An arginine on one helix of the target, a bacterial transposase, stands out in this site: it hydrogen-bonds to the backbone of a 66-residue minibinder and also lies against one of its nonpolar side chains. The structures and binding outcomes described here all come from a predictive model, not from measurement.

Target sequence: MIRIDAMWLATEAVDMRAGPGRLLALVVAVFGAAQAHHGYIFANARGTRLKLLVNDGFGVWCAARRLHQGRFLWTAQTAANGVALTQPQFDALIIGLPWARLEEMQRIAYV

Starting binder: DNSRIPLPFEIEEKPNEIIYRGISKEEVEEYKRFFQEILDKLGFPLIEVVIREEGDTSQLVLRPKQ

The two are predicted to dock like this:
Amino acid sequence: MIRIDAMWLATEAVDMRAGPGRLLALVVAVFGAAQAHHGYIFANARGTRLKLLVNDGFGVWCAARRLHQGRFLWTAQTAANGVALTQPQFDALIIGLPWARLEEMQRIAYV
Amino acid sequence: DNSRIPLPFEIEEKPNEIIYRGISKEEVEEYKRFFQEILDKLGFPLIEVVIREEGDTSQLVLRPKQ
């Protein structure tokens, strides 16, 4: 059973050929640590592949995801090494919805 | 083999809408339902999912409700 208490999205693309060890090294470089029960999310530049790395306190899981259609939409944030995701934001990300733009679009509808 | 697997549908990001292009007409209704269910779950009821026809394929358009 994998419990994930927090999810972090890396804002820079990564080579999807990287194995779990290299991804773990990237987690430490980008986020400072691979905290227990935290998930760390990386994608390639095209947004066609996503990897999730989770430290469960006993070991490291790495999952790869590819959509049948569409792509993962990535934020172009300028300030942070990574972005914390809520569960709804993660759910939107993994199916190719514009998770970072949903609040803006909602606010525009109120105008 | 690299004999051209169809690429994922194209996504256009515009200031007021996101367009998912090149969706088969057979699949587009299922995608619309699924996106709408997720948007509802996320608390964004004022974002609509609209189907547009584009020749032999369809588009899904996410935009603020008009």

That arginine is R101. The site takes in the target's helical residues from P88 to I108, a connecting loop at G96 to P98, and further loop residues around Q69 and A109. Every change below is to the binder, and each trial starts from the running best.

## Trial 1: Three strand positions

What do E13R, E17D and P64I do to the starting design?

They lower its predicted affinity. Binder P64 rests against target M105, I108 and A109, while both glutamates only graze target R101. Disturbing the proline's fit or putting a positive charge near R101 could be responsible, but the variant cannot be placed reliably, so its contacts are unknown.

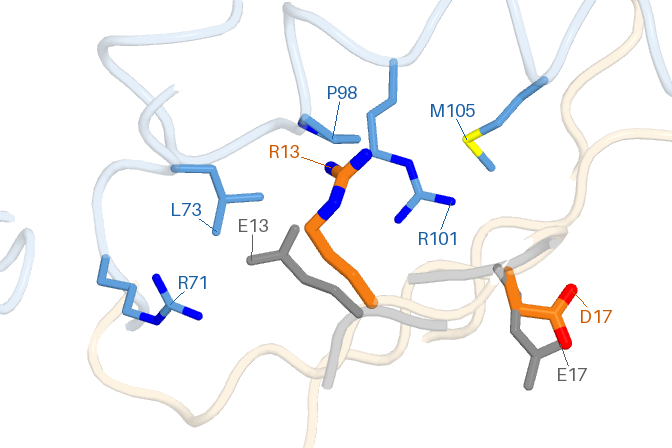
E13R and E17D on the earlier pose, with old side chains gray, new ones orange, and target residues including L73, R101 and M105 blue. Throughout, dashed lines are the polar contacts of just the one model drawn; the description keeps to bonds found in a majority of the models.

## Trial 2: Exchanging aromatic rings

How does the binder fare with Y20W, F44N and L46Y?

It is less likely to bind, by the model, and its pose is uncertain. Tryptophan lacks the hydroxyl that lets Y20 hydrogen-bond to the target's G96 backbone. Asparagine offers less surface than F44 spreads over target L102, E103 and Q106, and tyrosine may crowd L46's place by target A109. Any of these could matter.

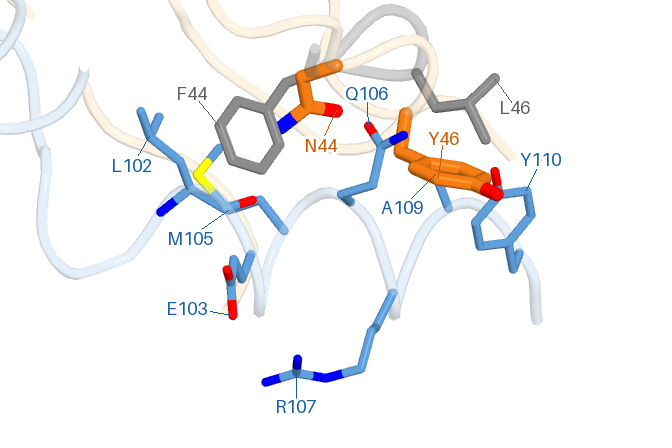
L46Y and F44N on the earlier pose, beside target L102, E103, Q106 and A109.

## Trial 3: Two strands and a loop

What follows from I11E, N16M and L62F?

Predicted affinity is lower, and no dependable pose emerges. I11E puts a charge where a nonpolar side chain meets target R71 and L73, and L62F adds bulk against target P98. These seem likelier causes than the change at N16, which hardly reaches the target.

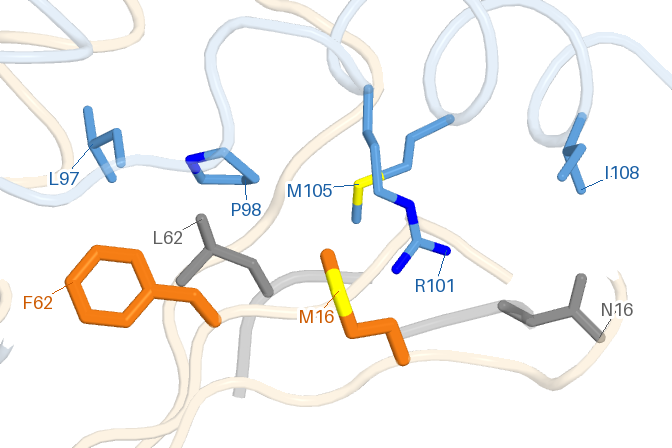
N16M and L62F on the earlier pose, near target P98, R101 and M105.

## Trial 4: Beside the connecting loop

Where do Y20H, P45T and L62W leave the design?

By the model, it is less likely to bind, so the starting design remains the running best. Histidine may fall short of the target's G96 backbone, which Y20 reaches, and tryptophan may be too large for L62's place on target P98. Binder P45 only brushes target Q106. With no trustworthy pose, these explanations stay tentative.

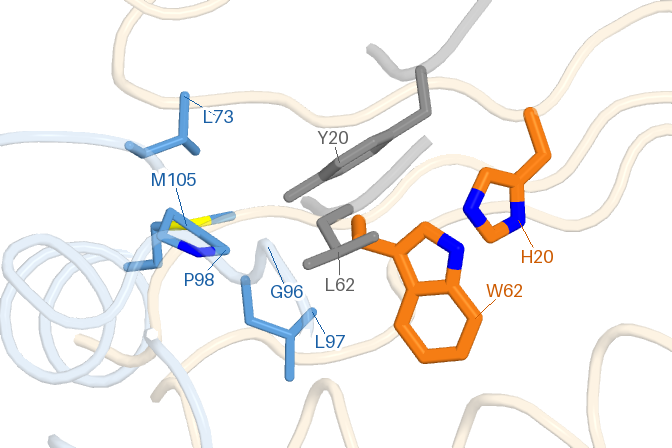
Y20H and L62W on the earlier pose, with target G96, L97 and P98.

## Trial 5: One carbon fewer

What does I18V do on its own?

Predicted affinity is much higher, and this becomes the running best. Valine keeps the isoleucine's contacts with target P98 and R101 and adds M105. Both side chains are branched and nonpolar, so the smaller one plausibly lets the binder's strand settle closer to the target.

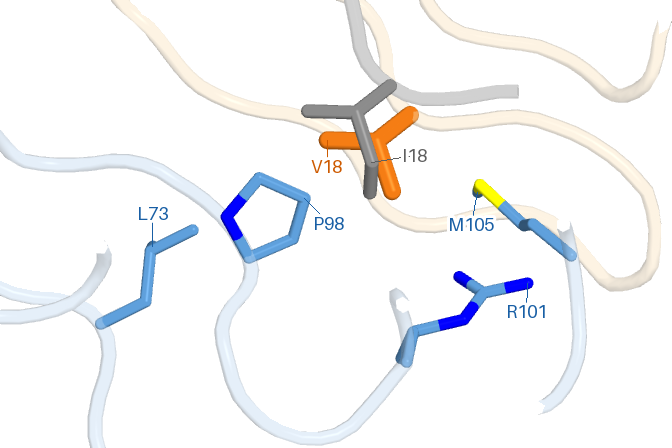
I18V among target L73, P98, R101 and M105.

## Trial 6: Near the N-terminus

How do L7A, P8T, F9L and I11L compare with the running best?

The variant is far less likely to bind, by the model. Binder F9 lies against target Q69 and G70, and I11 against target R71 and L73, but neither leucine holds a steady contact. Positions 7 and 8 contribute little before or after. Nonpolar character alone apparently cannot hold this edge down.

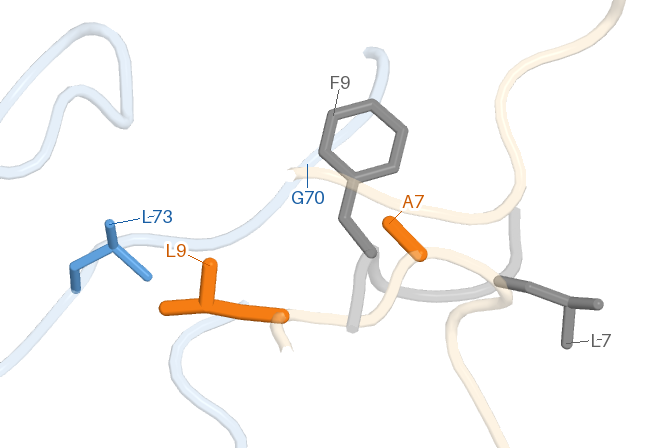
F9L and L7A near target G70 and L73, with the old binder laid onto the new pose.

## Trial 7: A lysine in the third strand

What is the effect of I47K?

Predicted affinity is far lower. Binder I47 nestles against target L102 and M105, and with lysine there the model finds no convincing pose. The likely reason is the cost of burying a charge against nonpolar side chains that cannot replace its bonds to water.

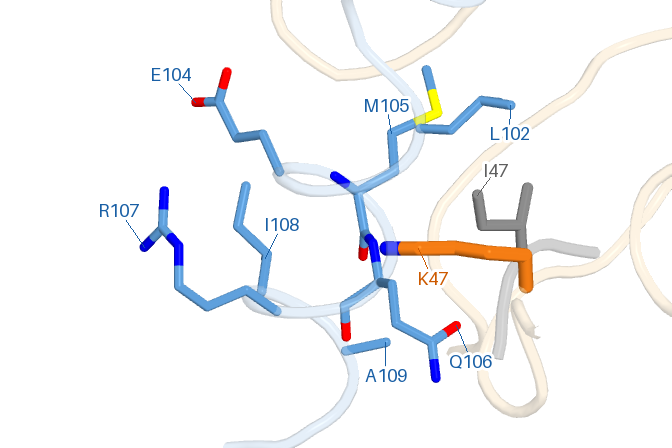
I47K on the earlier pose, facing target L102, M105 and Q106.

## Trial 8: Helix, loop and strand

What happens with F35M, G43Q and I47S?

Binding becomes much less likely, by the model, and the pose is unreliable. Serine is small and polar for I47's place on target L102 and M105, which fits trial 7. However, F35M also removes a ring from target L97, and G43Q may stiffen the loop near target Q106, so the cause is not isolated.

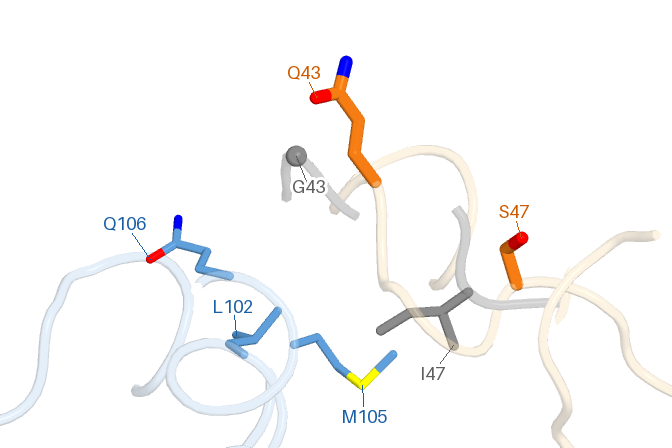
I47S and G43Q with target L102, M105 and Q106.

## Trial 9: Redistributing aliphatic groups

How does the design respond to P45L, I47G and L62I?

Its predicted affinity is much lower, with no clear placement on the target. Glycine leaves no side chain to cover target L102 and M105, a plausible cause. Altered branching at binder position 62, against target P98, or the loss of the binder's rigid P45 may contribute.

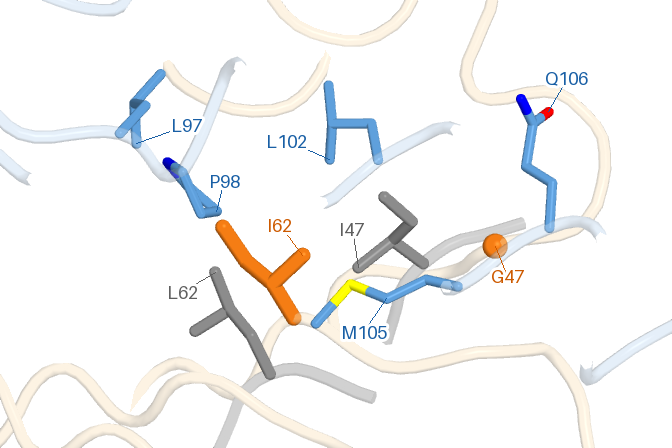
L62I and I47G with target P98, L102 and M105.

## Trial 10: From ring to branch

What comes of F44I alone?

The binder is far less likely to bind, by the model. Isoleucine still meets target L102, E103 and Q106 but loses P88, and the pose shifts. New contacts form with target H68, I95 and L102, while binder F9 leaves target Q69 and G70, and binder I11 leaves R71. The ring may help set the whole binder's orientation.

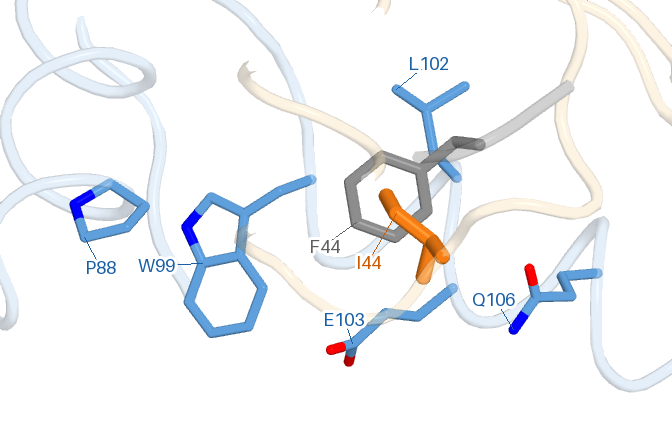
F44I amid target P88, L102, E103 and Q106.

## Trial 11: A sulfur, an amide and a hydroxyl

What do F9M, D40N and F44Y bring?

They give higher predicted affinity, and all three join the running best. Y44 keeps a ring against target L102, E103 and Q106 and adds a hydrogen bond to E103, although it too loses P88. Binder M9 preserves the contacts with target Q69 and G70, and position 40 stays off the interface. The new bond is an attractive explanation, but it is not tested alone.

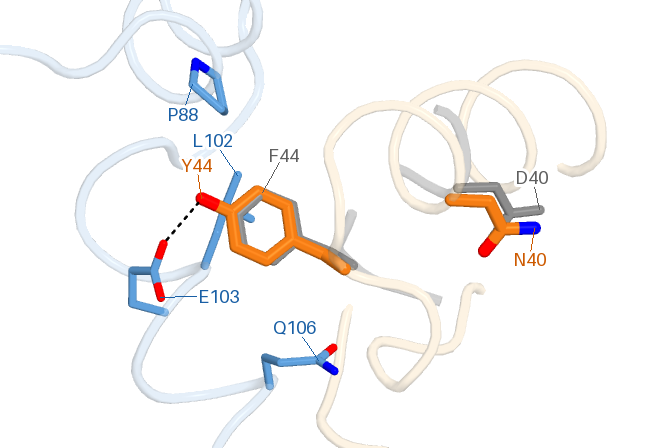
F44Y and D40N, shown with target P88, L102, E103 and Q106.

## Trial 12: Along the helix and beyond

How do P8G, K14N, I38T and L42I turn out?

This variant is more likely to bind, by the model, and becomes the running best. Local contacts change little: N14 keeps the backbone hydrogen bond to target R101, T38 stays on target I95, I42 stays on target P88, D91 and A92, and G8 just skims target Q69. Elsewhere, binder E27 and Y31 gain hydrogen bonds to Q69, and binder F34 meets I95. A subtle reseating may explain the gain, though no single change can take the credit.

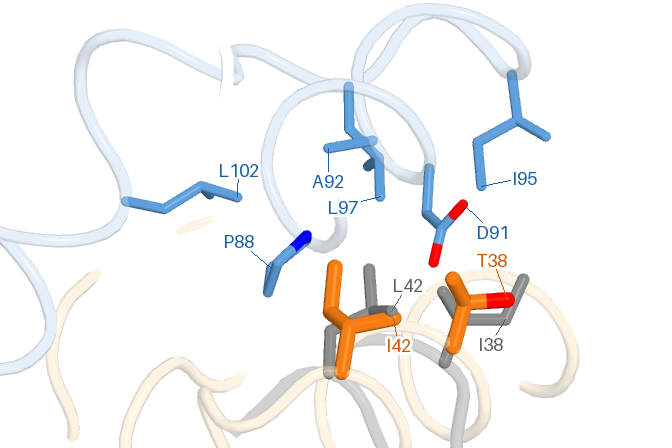
L42I and I38T facing target P88, D91, A92 and I95.

## Trial 13: Four interface positions

What is the result of E27I, I42E, L46A and I47F?

Predicted affinity falls a long way. I27 touches target Q69 without the old hydrogen bond, and E42 brings a negative charge close to target D91. A46 gives up target Q106 and A109. F47 keeps its neighbours and adds Q106, but binder P64 loses target M105 and I108. Repulsion and lost contacts probably outweigh the gains, which include a salt bridge from binder E13 to target R101.

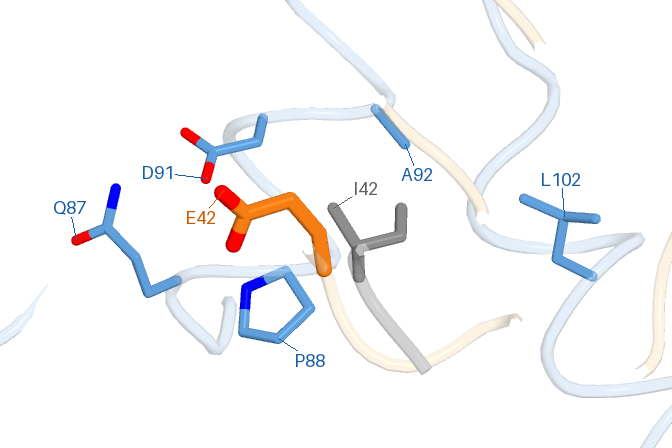
I42E beside target P88, D91 and A92.

## Trial 14: A loop and both termini

Which way do D1N, Y44R, L46H and Q66V move the prediction?

They make binding much less likely, by the model. R44 hydrogen-bonds to target Q106 but loses E103, despite their opposite charges. H46 only grazes target Q106 and A109, without the leucine's backbone hydrogen bond. Since the binder's termini hardly engage the target, the changes at 44 and 46 are the likelier cause.

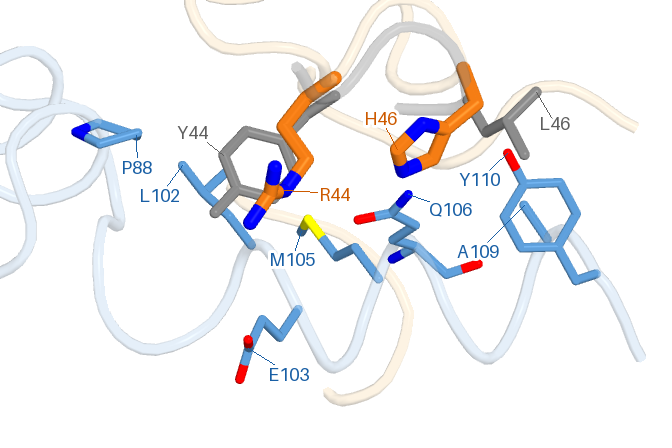
Y44R and L46H along target L102, E103, Q106 and A109.

## Trial 15: Around the first strands

What happens when P6L, E13Y, N16S and E17A are combined?

The result is much lower predicted affinity. Y13 makes firmer contact with target L73, the other changed positions are marginal before and after, and binder Y31 loses its hydrogen bond to target Q69. These modest differences do not explain so large a drop.

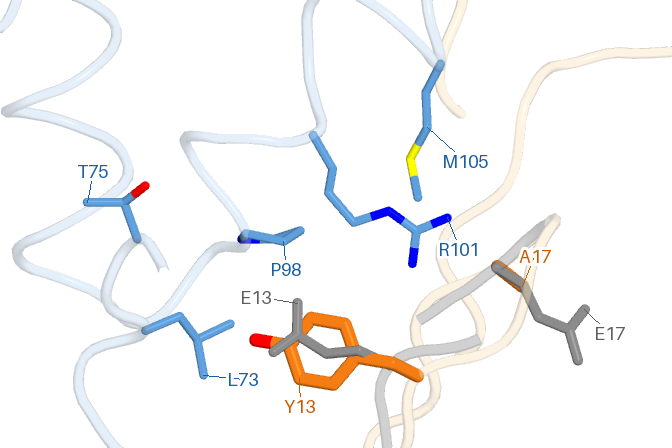
E13Y and E17A near target L73, R101 and M105.

## Trial 16: A side chain for glycine

How does G43M fare?

It is less likely to bind than the running best, by the model. Position 43 goes from brushing target Q106 to making a backbone hydrogen bond with it, but binder L39 loses target L102. Glycine may permit a turn after the helix that methionine strains.

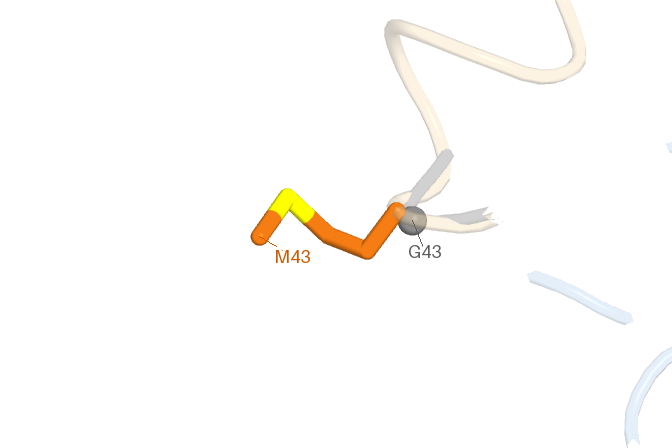
G43M, with no target residue near enough to be drawn.

## Trial 17: Moving a tyrosine

What do I42L, Y44G, I47Y and K65D do together?

Predicted affinity is far lower, and the pose is left in doubt. Y44G removes the ring and its hydrogen bond to target E103, while I47Y puts a larger, more polar group at target L102 and M105. These are the main suspects, since leucine occupies position 42 in earlier running bests and binder K65 is peripheral.

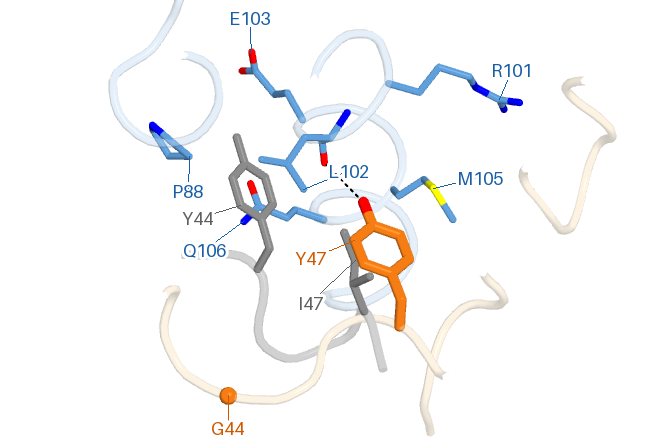
I47Y and Y44G with target L102, E103, M105 and Q106.

## Trial 18: Three larger side chains

What is predicted for V18R, E27F and Q66F?

By the model, this variant is much less likely to bind. R18 still touches target P98, but valine's snug contact with target R101 gives way to a close approach of like charges. Target Q69 loses its hydrogen bonds to binder positions 27 and 31, and F66 stays clear of the target. Both disruptions probably count, despite new contacts with target L97 and Q106.

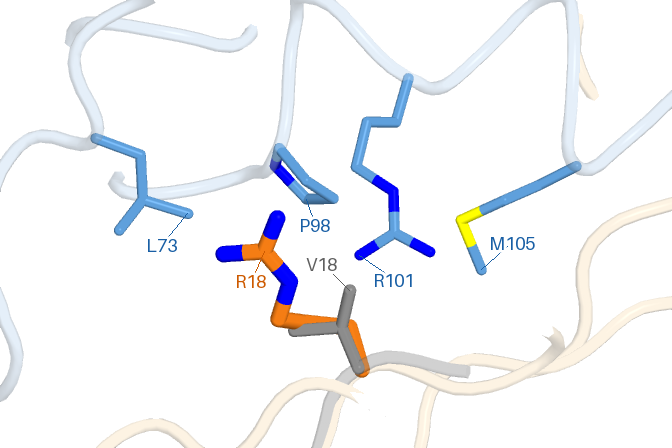
V18R beside target P98, R101 and M105.

## Trial 19: At the periphery

How do N2W, E17K and K65V affect the design?

Predicted affinity is lower, so the running best stands. None of these positions does more than skim the target. Binder V18 loses target R101, while binder E13 gains a salt bridge to it and binder G43 a backbone hydrogen bond to target Q106. These mixed shifts offer no clear explanation.

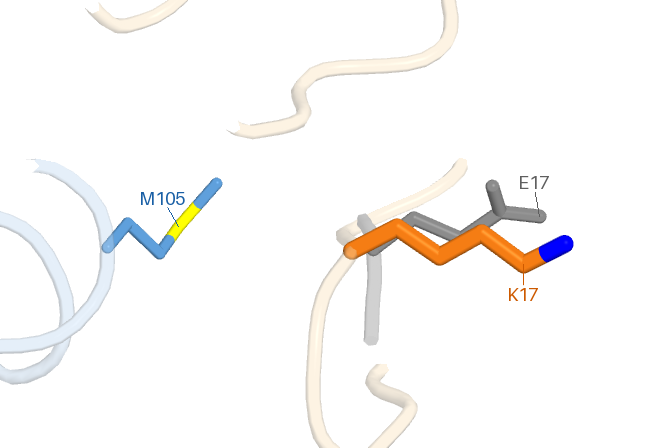
E17K near target M105.

## What this target wants

The overall best design comes from trial 12. It carries P8G, F9M, K14N, I18V, I38T, D40N, L42I and F44Y, has a confidently modelled interface, and has far higher predicted affinity than the start.

Final binder: DNSRIPLGMEIEENPNEVIYRGISKEEVEEYKRFFQETLNKIGYPLIEVVIREEGDTSQLVLRPKQ

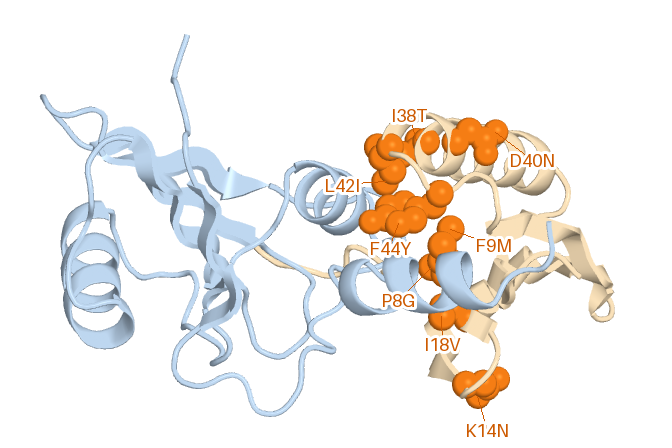
The whole final complex, with the target pale blue, the binder pale orange, and side chains that differ from the start as orange spheres.

The predictions favor closely fitted nonpolar side chains over target P98, R101, L102 and M105. The clearest evidence, from single changes, supports a small valine at binder position 18, isoleucine at 47, an aromatic ring at 44 and glycine at 43. Tyrosine at 44 also reaches target E103 with a hydrogen bond.

Grouped changes and modelled contacts suggest the rest. Binder L46 and P64 cover the target from M105 to A109, while binder F34, F35, T38, L39 and I42 face the stretch from P88 to L102. Binder Y20 and L62 hold the target's connecting loop, and binder M9 and I11 the region from Q69 to L73. Hydrogen bonds run from binder E27 and Y31 to target Q69, and from the binder's backbone at 14 and 15 to target R101.

The predictions disfavor a charge at binder position 47 and loss of the ring at 44. Less directly, they argue against shrinking or enlarging 47, replacing L46 or L62, and placing like charges beside target D91 or R101. An extra hydrogen bond or salt bridge does not ensure higher predicted affinity when nonpolar contacts are lost along the way.